# Fitting a nanobody to a JAB domain-containing protein

Oily and charged side chains sit close together at this site on the target, a JAB domain-containing protein. Leucines and aromatic rings share its helices and loops with glutamates and aspartates. A binder has to cover nonpolar surface without cutting charged groups off from water or another polar partner.

Target sequence: MPQLREYLTPGEERVGFILRSGEIVEVKNVCEKPEEGFEVSGDDLLKHLPEIVGTWHTHPSGSSNLSMEDMAGFLNWPDWEHFIVGQDGVTRYVVSEGDLLVA

Starting nanobody (VHH) sequence: QVQLVESGGGLVQAGGSLRLSCAASGSTGPILLMGWYRQAPGKQREVVATSSLGYPPRYADSVKGRFTISRDNDKNTVDLQMNNLKPEDTADYYCRAVTIRGFRNVDDYWGQGTQVTVSS

The predicted pose of the binder on its target:
């Protein structure tokens, strides 16, 4: 998903979905401290849920490595692929048997 | 906090009908899934029917054509219409809700159950 690199902009983390159609959708980061993390509202999740096959979010000041907070969130959605966009590029994570793997 | 309150259980003769109802109250936020599960004595809890937003209803094979799940998203209620009941449907029936306050905030809630007894 190299096209995700264009979402890496300074300041706040950006977040969105990858739909079954292949469409990339950005949604509002509703985190209280969006420079340090992300959150997606339940309403935005429910609005897109039948079509979501993956998520993406950006680390404006860091790598595409998995943080503890990212891990906890991804485990809530084990059927999706999860992409982190960092200064080192884009890393894909999948859930397997309750753990996250680089794929 | 979310509370699930079931109603509608009881004793019914085989071939009869019952309607179970469950209401979710409290600070639910958006609810993805509401559904019904059951547990007969000596058996594991099993799914009966579920309603997930954005998806068609799902039913266990043993109840297809006899049970109908319906959900009211404005009232946060889920009902299970049970027709042509059989003694094998005898169980405690539990309501379940999965709430989504956010991507990082997903919670699972269960009711206390309501007993359904189907006599032959």
């Amino acid at each position: 998903m190299p096209q995700l690199r264009e979402y890496l902009t300074p300041g706040e983390e950006r977040v969105g979905f990858i739909l079954r159609s292949g469409e990339i959708v950005e949604v509002k980061n509703v985190c209280e401290k969006p420079e340090e993390g992300f959150e997606v509202s339940g309403d935005d999740l429910l609005k897109h849920l039948p079509e979501i096959v993956g998520t993406w979010h950006t680390h404006p000041s860091g790598s595409s490595n998995l943080s503890m907070e990212d891990m906890a969130g991804f485990l809530n959605w084990p059927d999706w692929e999860h992409f982190i966009v960092g200064q080192d590029g884009v890393t894909r994570y999948v859930v397997s048997e309750g753990d996250l793997l680089v794929a | 906090q979310v509370q699930l309150v079931e109603s509608g259980g009881g004793l019914v003769q085989a071939g009869g009908s019952l309607r179970l109802s469950c209401a979710a109250s409290g600070s639910t936020g958006p609810i993805l899934l509401m559904g019904w599960y059951r547990q007969a004595p000596g058996k594991q809890r099993e799914v009966v029917a579920t309603s997930s937003l954005g998806y068609p209803p799902r039913y266990a094979d043993s109840v297809k054509g006899r049970f109908t799940i319906s959900r009211d998203n404005d009232k946060n209620t889920v009902d299970l219409q049970m027709n042509n009941l059989k003694p094998e449907d005898t169980a405690d029936y539990y309501c379940r809700a999965v709430t989504i306050r956010g991507f990082r905030n997903v919670d699972d809630y269960w009711g206390q159950g309501t007993q359904v007894t189907v006599s032959s």

Numbering runs sequentially along each chain, not by an antibody scheme. Every structure and effect described here comes from a computer model's assessment of the interface, not from measurement. Each variant is built on and compared with the current lead, initially the starting nanobody.

## 1. G54S

The binder's Gly54, in CDR2, only grazes the target's Pro50. Does G54S sacrifice binding strength?

Result: No, predicted strength is preserved, and the current lead stays. Serine rests against the target's Leu49, while contacts with the target's Gly42, Leu45 and Leu46 slip elsewhere. The gain and losses may cancel.

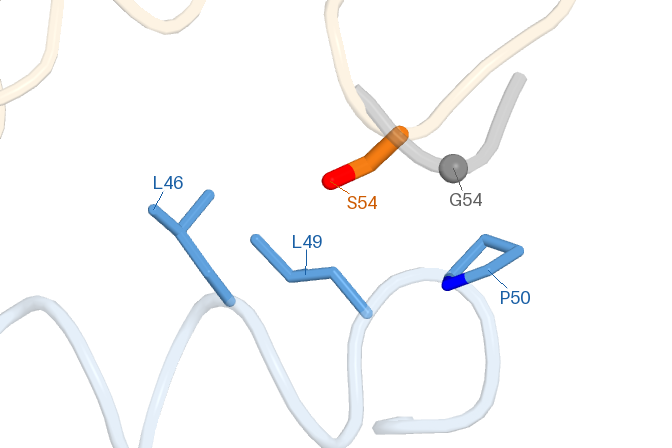
G54S near the target's Leu46, Leu49 and Pro50, with the old side chain gray, the new one orange and target residues blue. The close-ups each come from a single predicted structure, whose polar contacts are dashed; only those that persist from model to model count as bonds in the text.

## 2. G54R, G102N and R104I

The binder's Gly54 and CDR3 Gly102 make only glancing contacts. Its Arg104, also in CDR3, forms a salt bridge with the target's Asp70 and hydrogen bonds to the target's Phe38 and Glu69 backbones. Are G54R, G102N and R104I worth making together?

Result: Probably not; binding is predicted to fall. Arg54 pairs with the target's Asp79 and Asn102 leans on its Glu39, but Ile104 cannot make arginine's side-chain bonds. Losing those near an acidic patch is a plausible cause, though no mutation is isolated.

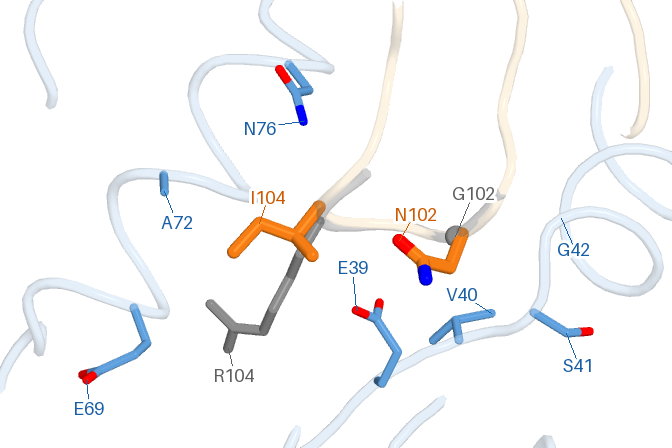
R104I and G102N near the target's Glu39, Glu69, Ala72 and Asn76.

## 3. G54A, Y55H and F103Q

In the binder's CDR2, Gly54 skims the target's Pro50 and Tyr55 lies against it. The binder's Phe103, in CDR3, fills a pocket lined by the target's Phe38, Val40, Leu45, Thr55, Gly73, Phe74, Trp77 and His82. Is binding diminished with G54A, Y55H and F103Q?

Result: Yes, predicted binding is greatly diminished, and the model finds no reliable placement. A polar glutamine in a largely oily pocket is the likeliest problem, but the CDR2 mutations may contribute.

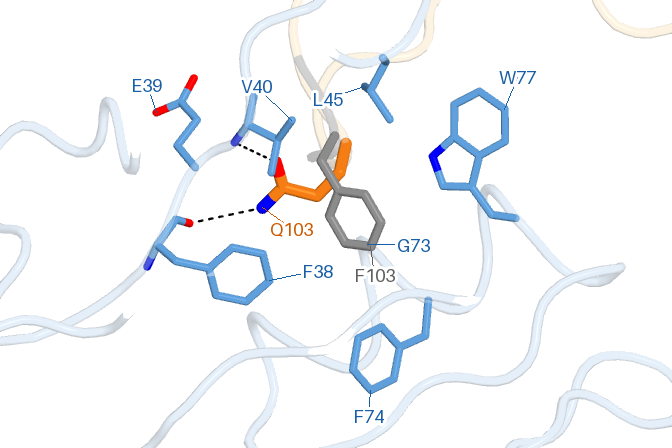
F103Q with the target's Phe38, Val40, Leu45, Phe74 and Trp77.

## 4. I31L, L32P and F103D

In the binder's CDR1, Ile31 brushes the target's Leu46 and Leu32 presses against it, while the binder's Phe103 occupies the pocket. Is the I31L, L32P, F103D variant worth synthesizing for tighter binding?

Result: No, it is expected to bind far worse, with no dependable pose. Burying aspartate's charge among nonpolar groups is costly, and proline could distort CDR1. Either might explain the drop.

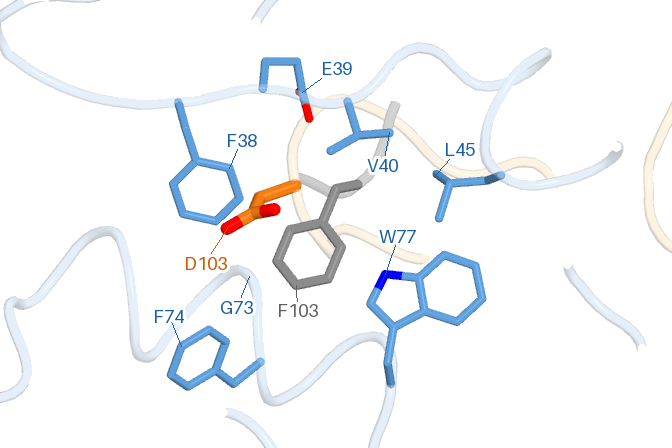
F103D, laid onto the earlier design's pose, with the target's Phe38, Val40, Phe74 and Trp77.

## 5. L32I, I100L and V106G

The binder's Leu32 touches the target's Leu46. In the binder's CDR3, Ile100 and Val106 both meet the target's Trp77, and Val106 also meets its Asn76. Is the effect of L32I, I100L and V106G on affinity positive, negative or null?

Result: Strongly negative, the model predicts, and it cannot settle on a complex. Glycine removes a side chain and may loosen CDR3, while the other two mutations alter branching. Their shares cannot be separated.

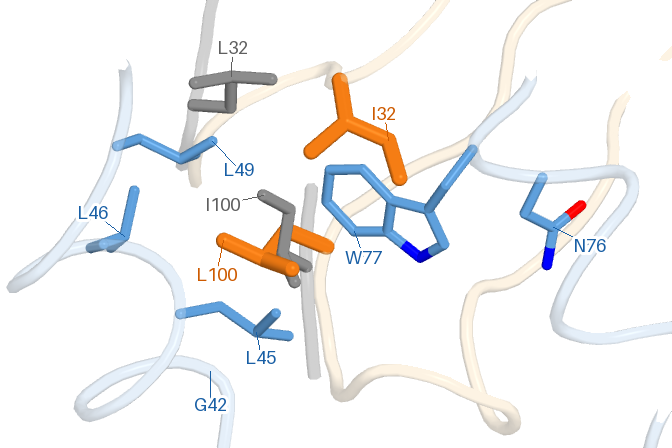
I100L and L32I near the target's Leu46, Asn76 and Trp77.

## 6. F103I

The binder's Phe103 has its ring in the pocket and its backbone hydrogen-bonded to the target's Glu39, Val40, Asn76 and Trp77. Does F103I sacrifice binding strength?

Result: Yes, predicted strength drops. Isoleucine keeps much of the packing but no longer reaches the target's Thr55, Phe74 or His82, and the backbone bond to its Val40 disappears. Being nonpolar is apparently not enough; the pocket seems to suit a larger, flat ring.

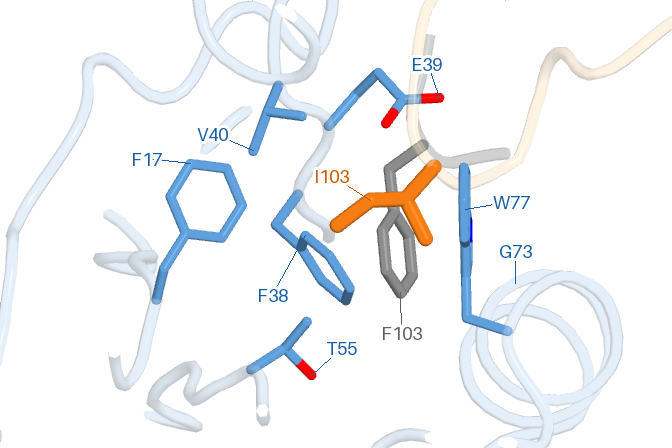
F103I among the target's Phe38, Val40, Thr55 and Trp77.

## 7. Y55E

The binder's Tyr55 rests on the target's Pro50, in a loop. Is Y55E worth making?

Result: Not for binding; no real change is expected. Glutamate makes no lasting contact with the target, which suggests that the ring's contact with proline contributes little.

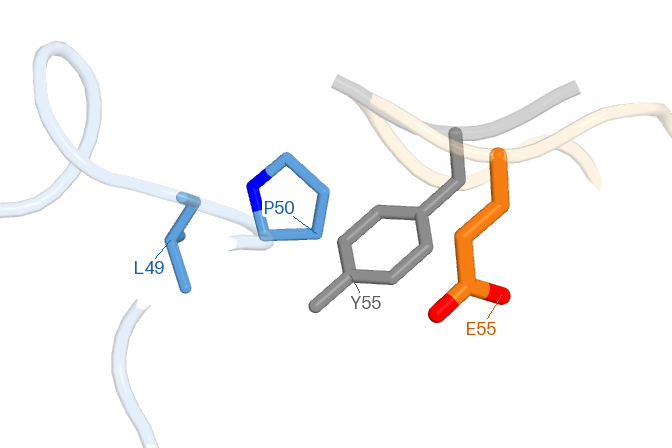
Y55E beside the target's Leu49 and Pro50.

## 8. G102S

The binder's Gly102 passes lightly over the target's Glu39 to Gly42 and Leu45. Is binding diminished in the G102S variant?

Result: No, it is predicted to be about the same, so the current lead stands. Serine touches and hydrogen-bonds to the target's Glu39. That bond may merely replace one that the glutamate makes with water.

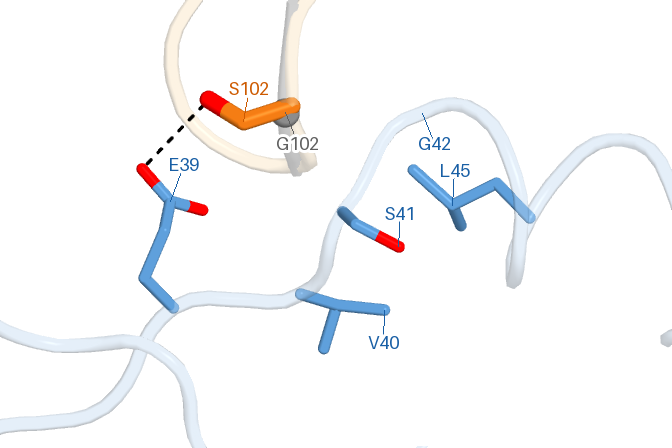
G102S beside the target's Glu39, Val40, Ser41 and Gly42.

## 9. I100V

The binder's Ile100 sits against the target's Trp77. Is the I100V variant worth synthesizing for tighter binding?

Result: Yes, likely worth it: predicted binding improves, and this becomes the current lead. Valine keeps the Trp77 contact with one carbon fewer, while the binder's Leu53 eases off the target's Leu46. The contacts do not explain the gain, though a smaller side chain may let CDR3 seat more comfortably.

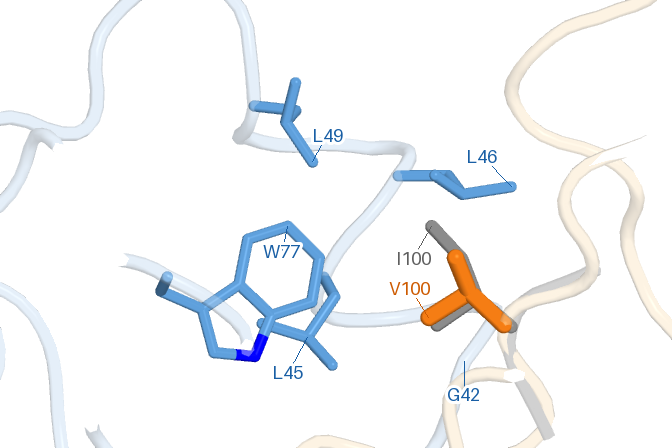
I100V near the target's Leu45, Leu46 and Trp77.

## 10. Y55F

The binder's Tyr55 still lies on the target's Pro50. Is the effect of Y55F on affinity positive, negative or null?

Result: Essentially null in the prediction, and the mutation is not kept. Phenylalanine makes the same contact, so the hydroxyl appears dispensable.

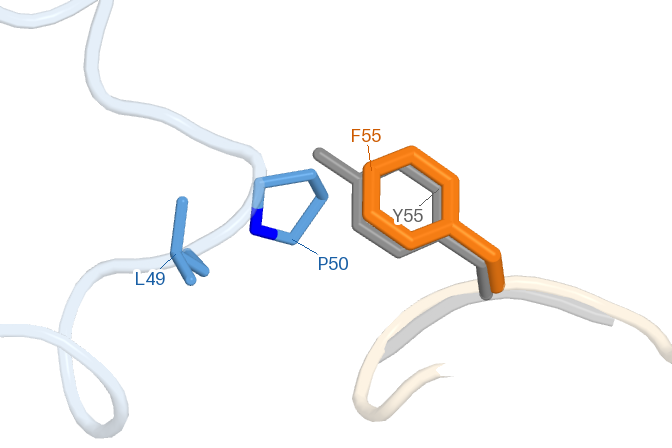
Y55F next to the target's Leu49 and Pro50.

## 11. L53I

In the current lead, the binder's CDR2 Leu53 hardly reaches the target's Leu46, on a helix. Does L53I sacrifice binding strength?

Result: No, predicted strength improves, and L53I joins I100V in the current lead. Isoleucine settles against Leu46. Its different shape probably restores a contact that leucine no longer makes well.

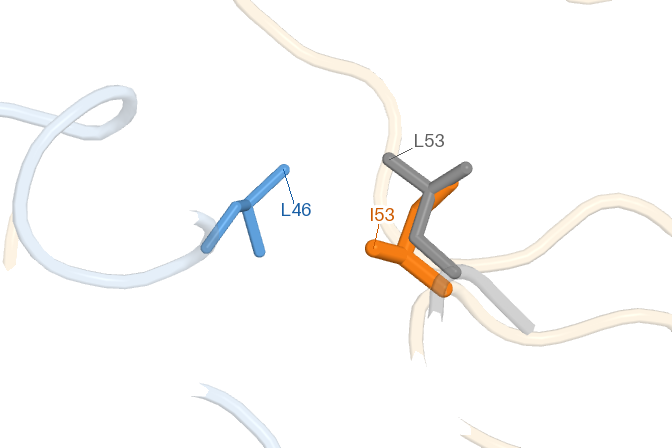
L53I beside the target's Leu46.

## 12. Y55Q, R101H and R104L

The binder's Tyr55 touches the target's Pro50, and the binder's Arg101, in CDR3, bonds backbone to backbone with the target's Gly42. The binder's Arg104 hydrogen-bonds to the target's Phe38 backbone and lies along its Glu39 and Glu69. Are Y55Q, R101H and R104L worth making?

Result: Probably not; a steep fall in binding is predicted, with no trustworthy pose. Since position 55 has tolerated other changes, removing two positive charges facing an acidic site is the more likely cause.

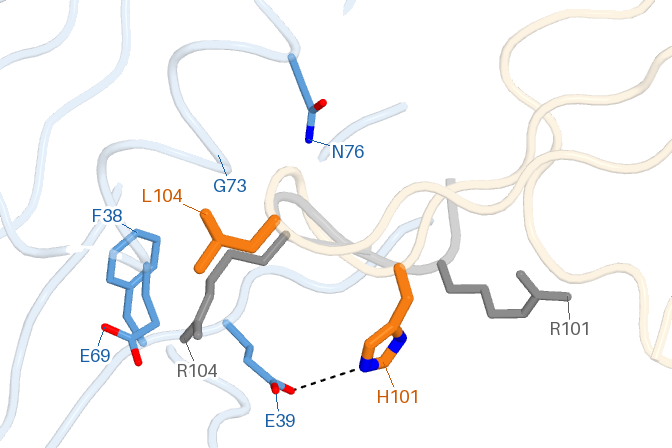
R104L and R101H near the target's Phe38, Glu39 and Glu69.

## 13. V100I

The binder's Val100 contacts the target's Trp77. Is binding diminished when V100I puts the original residue back?

Result: Yes, the model has it diminished, so valine stays. Isoleucine touches the target's Gly42 and Leu46 as well as Trp77, yet fares worse. Valine is now favored in two backgrounds, perhaps because the extra carbon crowds the interface.

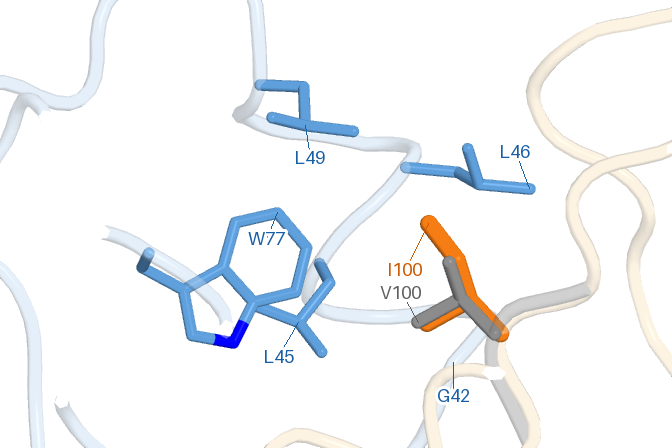
V100I near the target's Gly42, Leu46 and Trp77.

## 14. S52I, Y55F and G102S

The binder's Ser52, in CDR2, has no stable target contact. Its Tyr55 rests on the target's Pro50, and its Gly102 skims the stretch around the target's Glu39. Is the S52I, Y55F, G102S variant worth synthesizing for tighter binding?

Result: Yes, likely worth it: a gain is predicted, and all three mutations enter the current lead. Phe55 keeps the proline contact, Ser102 hydrogen-bonds to the target's Glu39, and Ile52 stays off the target. Y55F and G102S were each neutral in earlier leads, so Ile52 may help shape CDR2 or the mutations may cooperate. None can be credited alone.

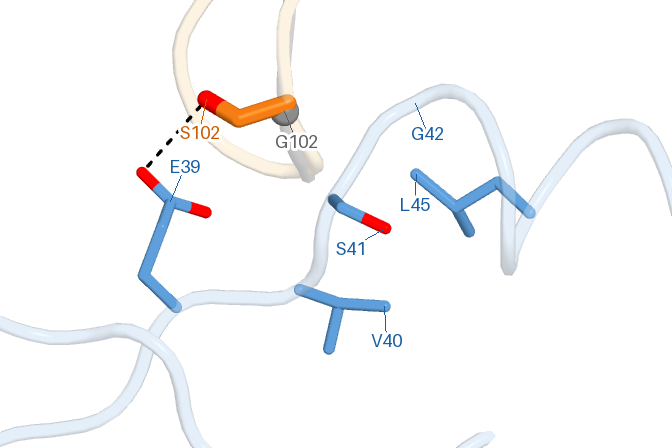
G102S with the target's Glu39, Val40, Ser41 and Gly42.

## 15. I53H

The binder's Ile53 leans on the target's Leu46. Is the effect of I53H on affinity positive, negative or null?

Result: About null, as modelled, and isoleucine is retained. Histidine keeps the contact and adds a hydrogen bond to the Leu46 backbone. Reaching that leucine may matter more than being strictly nonpolar.

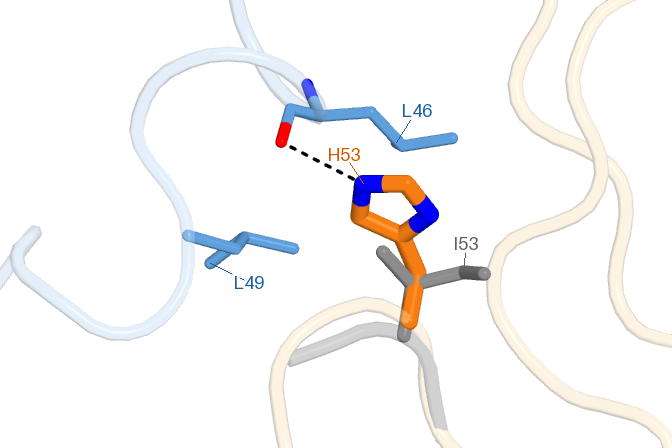
I53H beside the target's Leu46 and Leu49.

## 16. F103D, N105D and V106R

In the binder's CDR3, Phe103 fills the pocket, Asn105 grazes the target's Asn76, and Val106 covers the target's Asn76 and Trp77. Do F103D, N105D and V106R sacrifice binding strength?

Result: Yes, a large loss is predicted, and no credible pose emerges. All three introduce charges. Aspartate in the pocket is again the main suspect, although it is never tested alone.

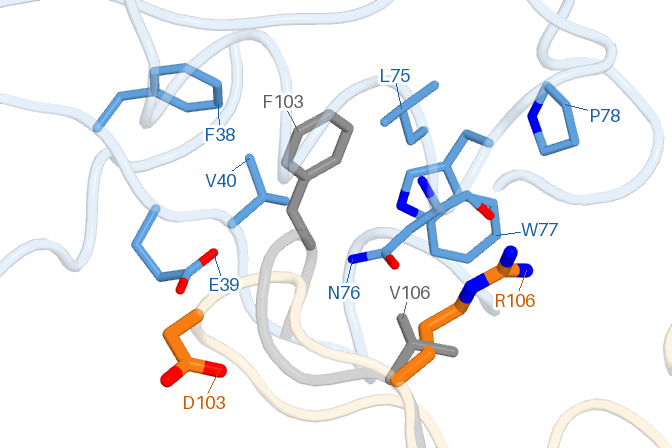
F103D and V106R, laid onto the earlier design's pose, near the target's Phe38, Val40, Asn76 and Trp77.

## 17. P30V, G54D and R101K

The binder's CDR1 Pro30 sits on the target's Gly42, Asp43 and Leu46. The binder's Gly54 brushes the target's Leu49 and Pro50, and its Arg101 has the backbone bond to the target's Gly42. Are P30V, G54D and R101K worth making?

Result: Probably not; binding is predicted to fall sharply. Val30 keeps only the Leu46 contact, Asp54 meets Pro50, and Lys101 preserves the backbone bond. Losing proline's fit against the helix, or adding negative charge near an acidic target, could be responsible.

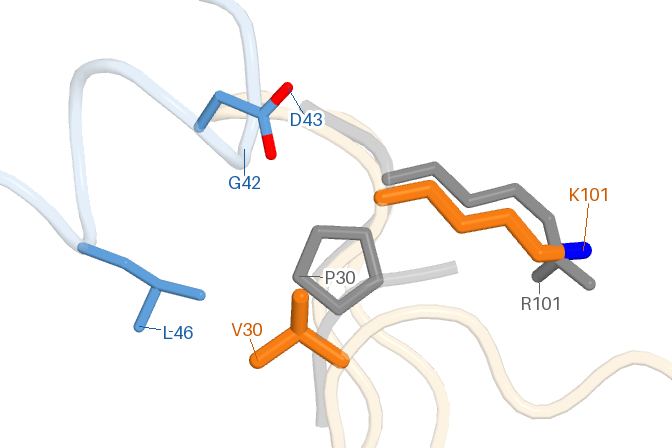
P30V and R101K near the target's Gly42, Asp43 and Leu46.

## 18. I53L, R104K and V106P

The binder's Ile53 touches the target's Leu46, and its Val106 touches the target's Asn76 and Trp77. Its Arg104 bonds to the target's Phe38 and Glu69 backbones and pairs with the target's Asp70. Is binding diminished with I53L, R104K and V106P?

Result: Yes, it is predicted to weaken. Leu53 still meets Leu46, but Lys104 loses Glu69 and Asp70, and Pro106 loses Trp77. Lysine may be unable to bridge as many partners as arginine's broad tip, though any of the three could contribute.

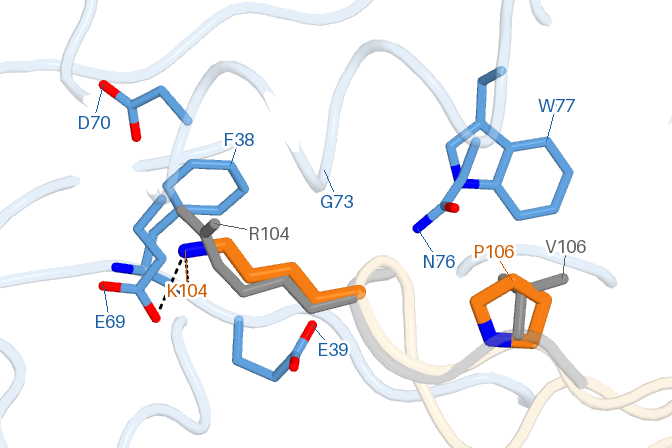
R104K and V106P near the target's Phe38, Glu69, Asp70 and Trp77.

## 19. R101K

The binder's Arg101 holds the target's Gly42 through its backbone. Is the R101K variant worth synthesizing for tighter binding?

Result: Probably not; predicted binding looks unchanged, and arginine stays. Lysine keeps both the backbone bond and the charge. This suggests that the loss in variant 17 comes from P30V, G54D or the combination.

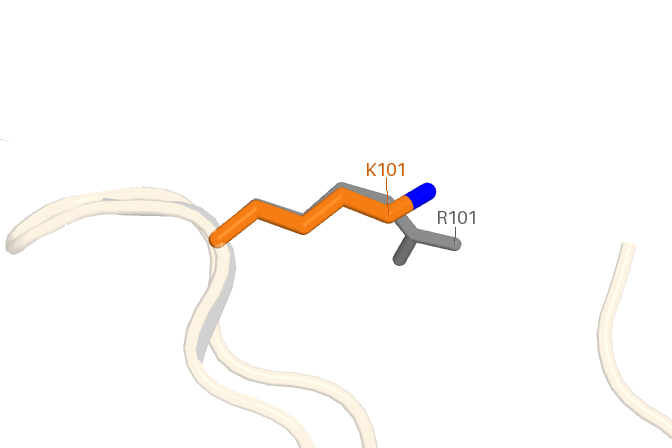
R101K, with no target residue close enough to be drawn.

## What the target asks of a binder

The best design is variant 14, carrying S52I, L53I, Y55F, I100V and G102S. Its interface is modelled with confidence, and its predicted binding is far better than that of the starting nanobody.

Final sequence: QVQLVESGGGLVQAGGSLRLSCAASGSTGPILLMGWYRQAPGKQREVVATSIIGFPPRYADSVKGRFTISRDNDKNTVDLQMNNLKPEDTADYYCRAVTVRSFRNVDDYWGQGTQVTVSS

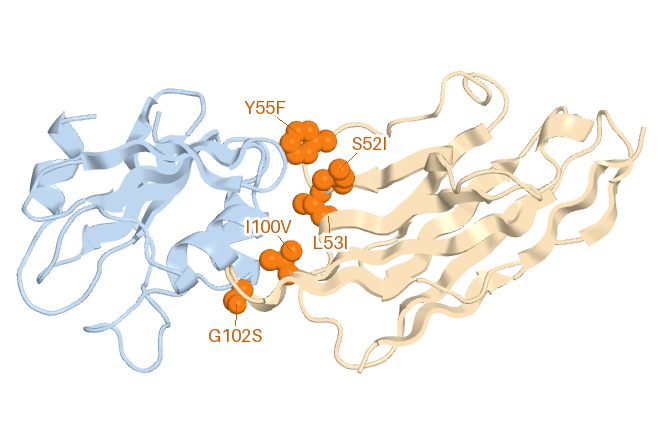
The whole final complex, with the target pale blue, the binder pale orange and side chains that differ from the start as orange spheres.

The predictions favor an interface carried by CDR3. The binder's Phe103 supplies an aromatic ring for the pocket around the target's Phe38, Val40, Phe74 and Trp77, with backbone hydrogen bonds at the rim. Beside it, Arg104 offers charge and hydrogen bond donors to the target's Phe38 and Glu69 backbones and to Asp70. Compact valines at binder positions 100 and 106 cover the target's Trp77, and the binder's Pro30, Leu32 and Ile53 gather around the target's Leu46.

There is more freedom at the edges: binder position 53 also accepts histidine, 54 serine, 55 tyrosine or glutamate, 101 lysine and 102 glycine, each with little predicted change when tried singly.

The predictions most directly discourage isoleucine at binder positions 100 and 103. On evidence from combined mutations only, they also discourage polar or charged residues at 103 and replacing Pro30, Leu32, Arg104 or Val106. An added contact or hydrogen bond does not by itself ensure a predicted gain.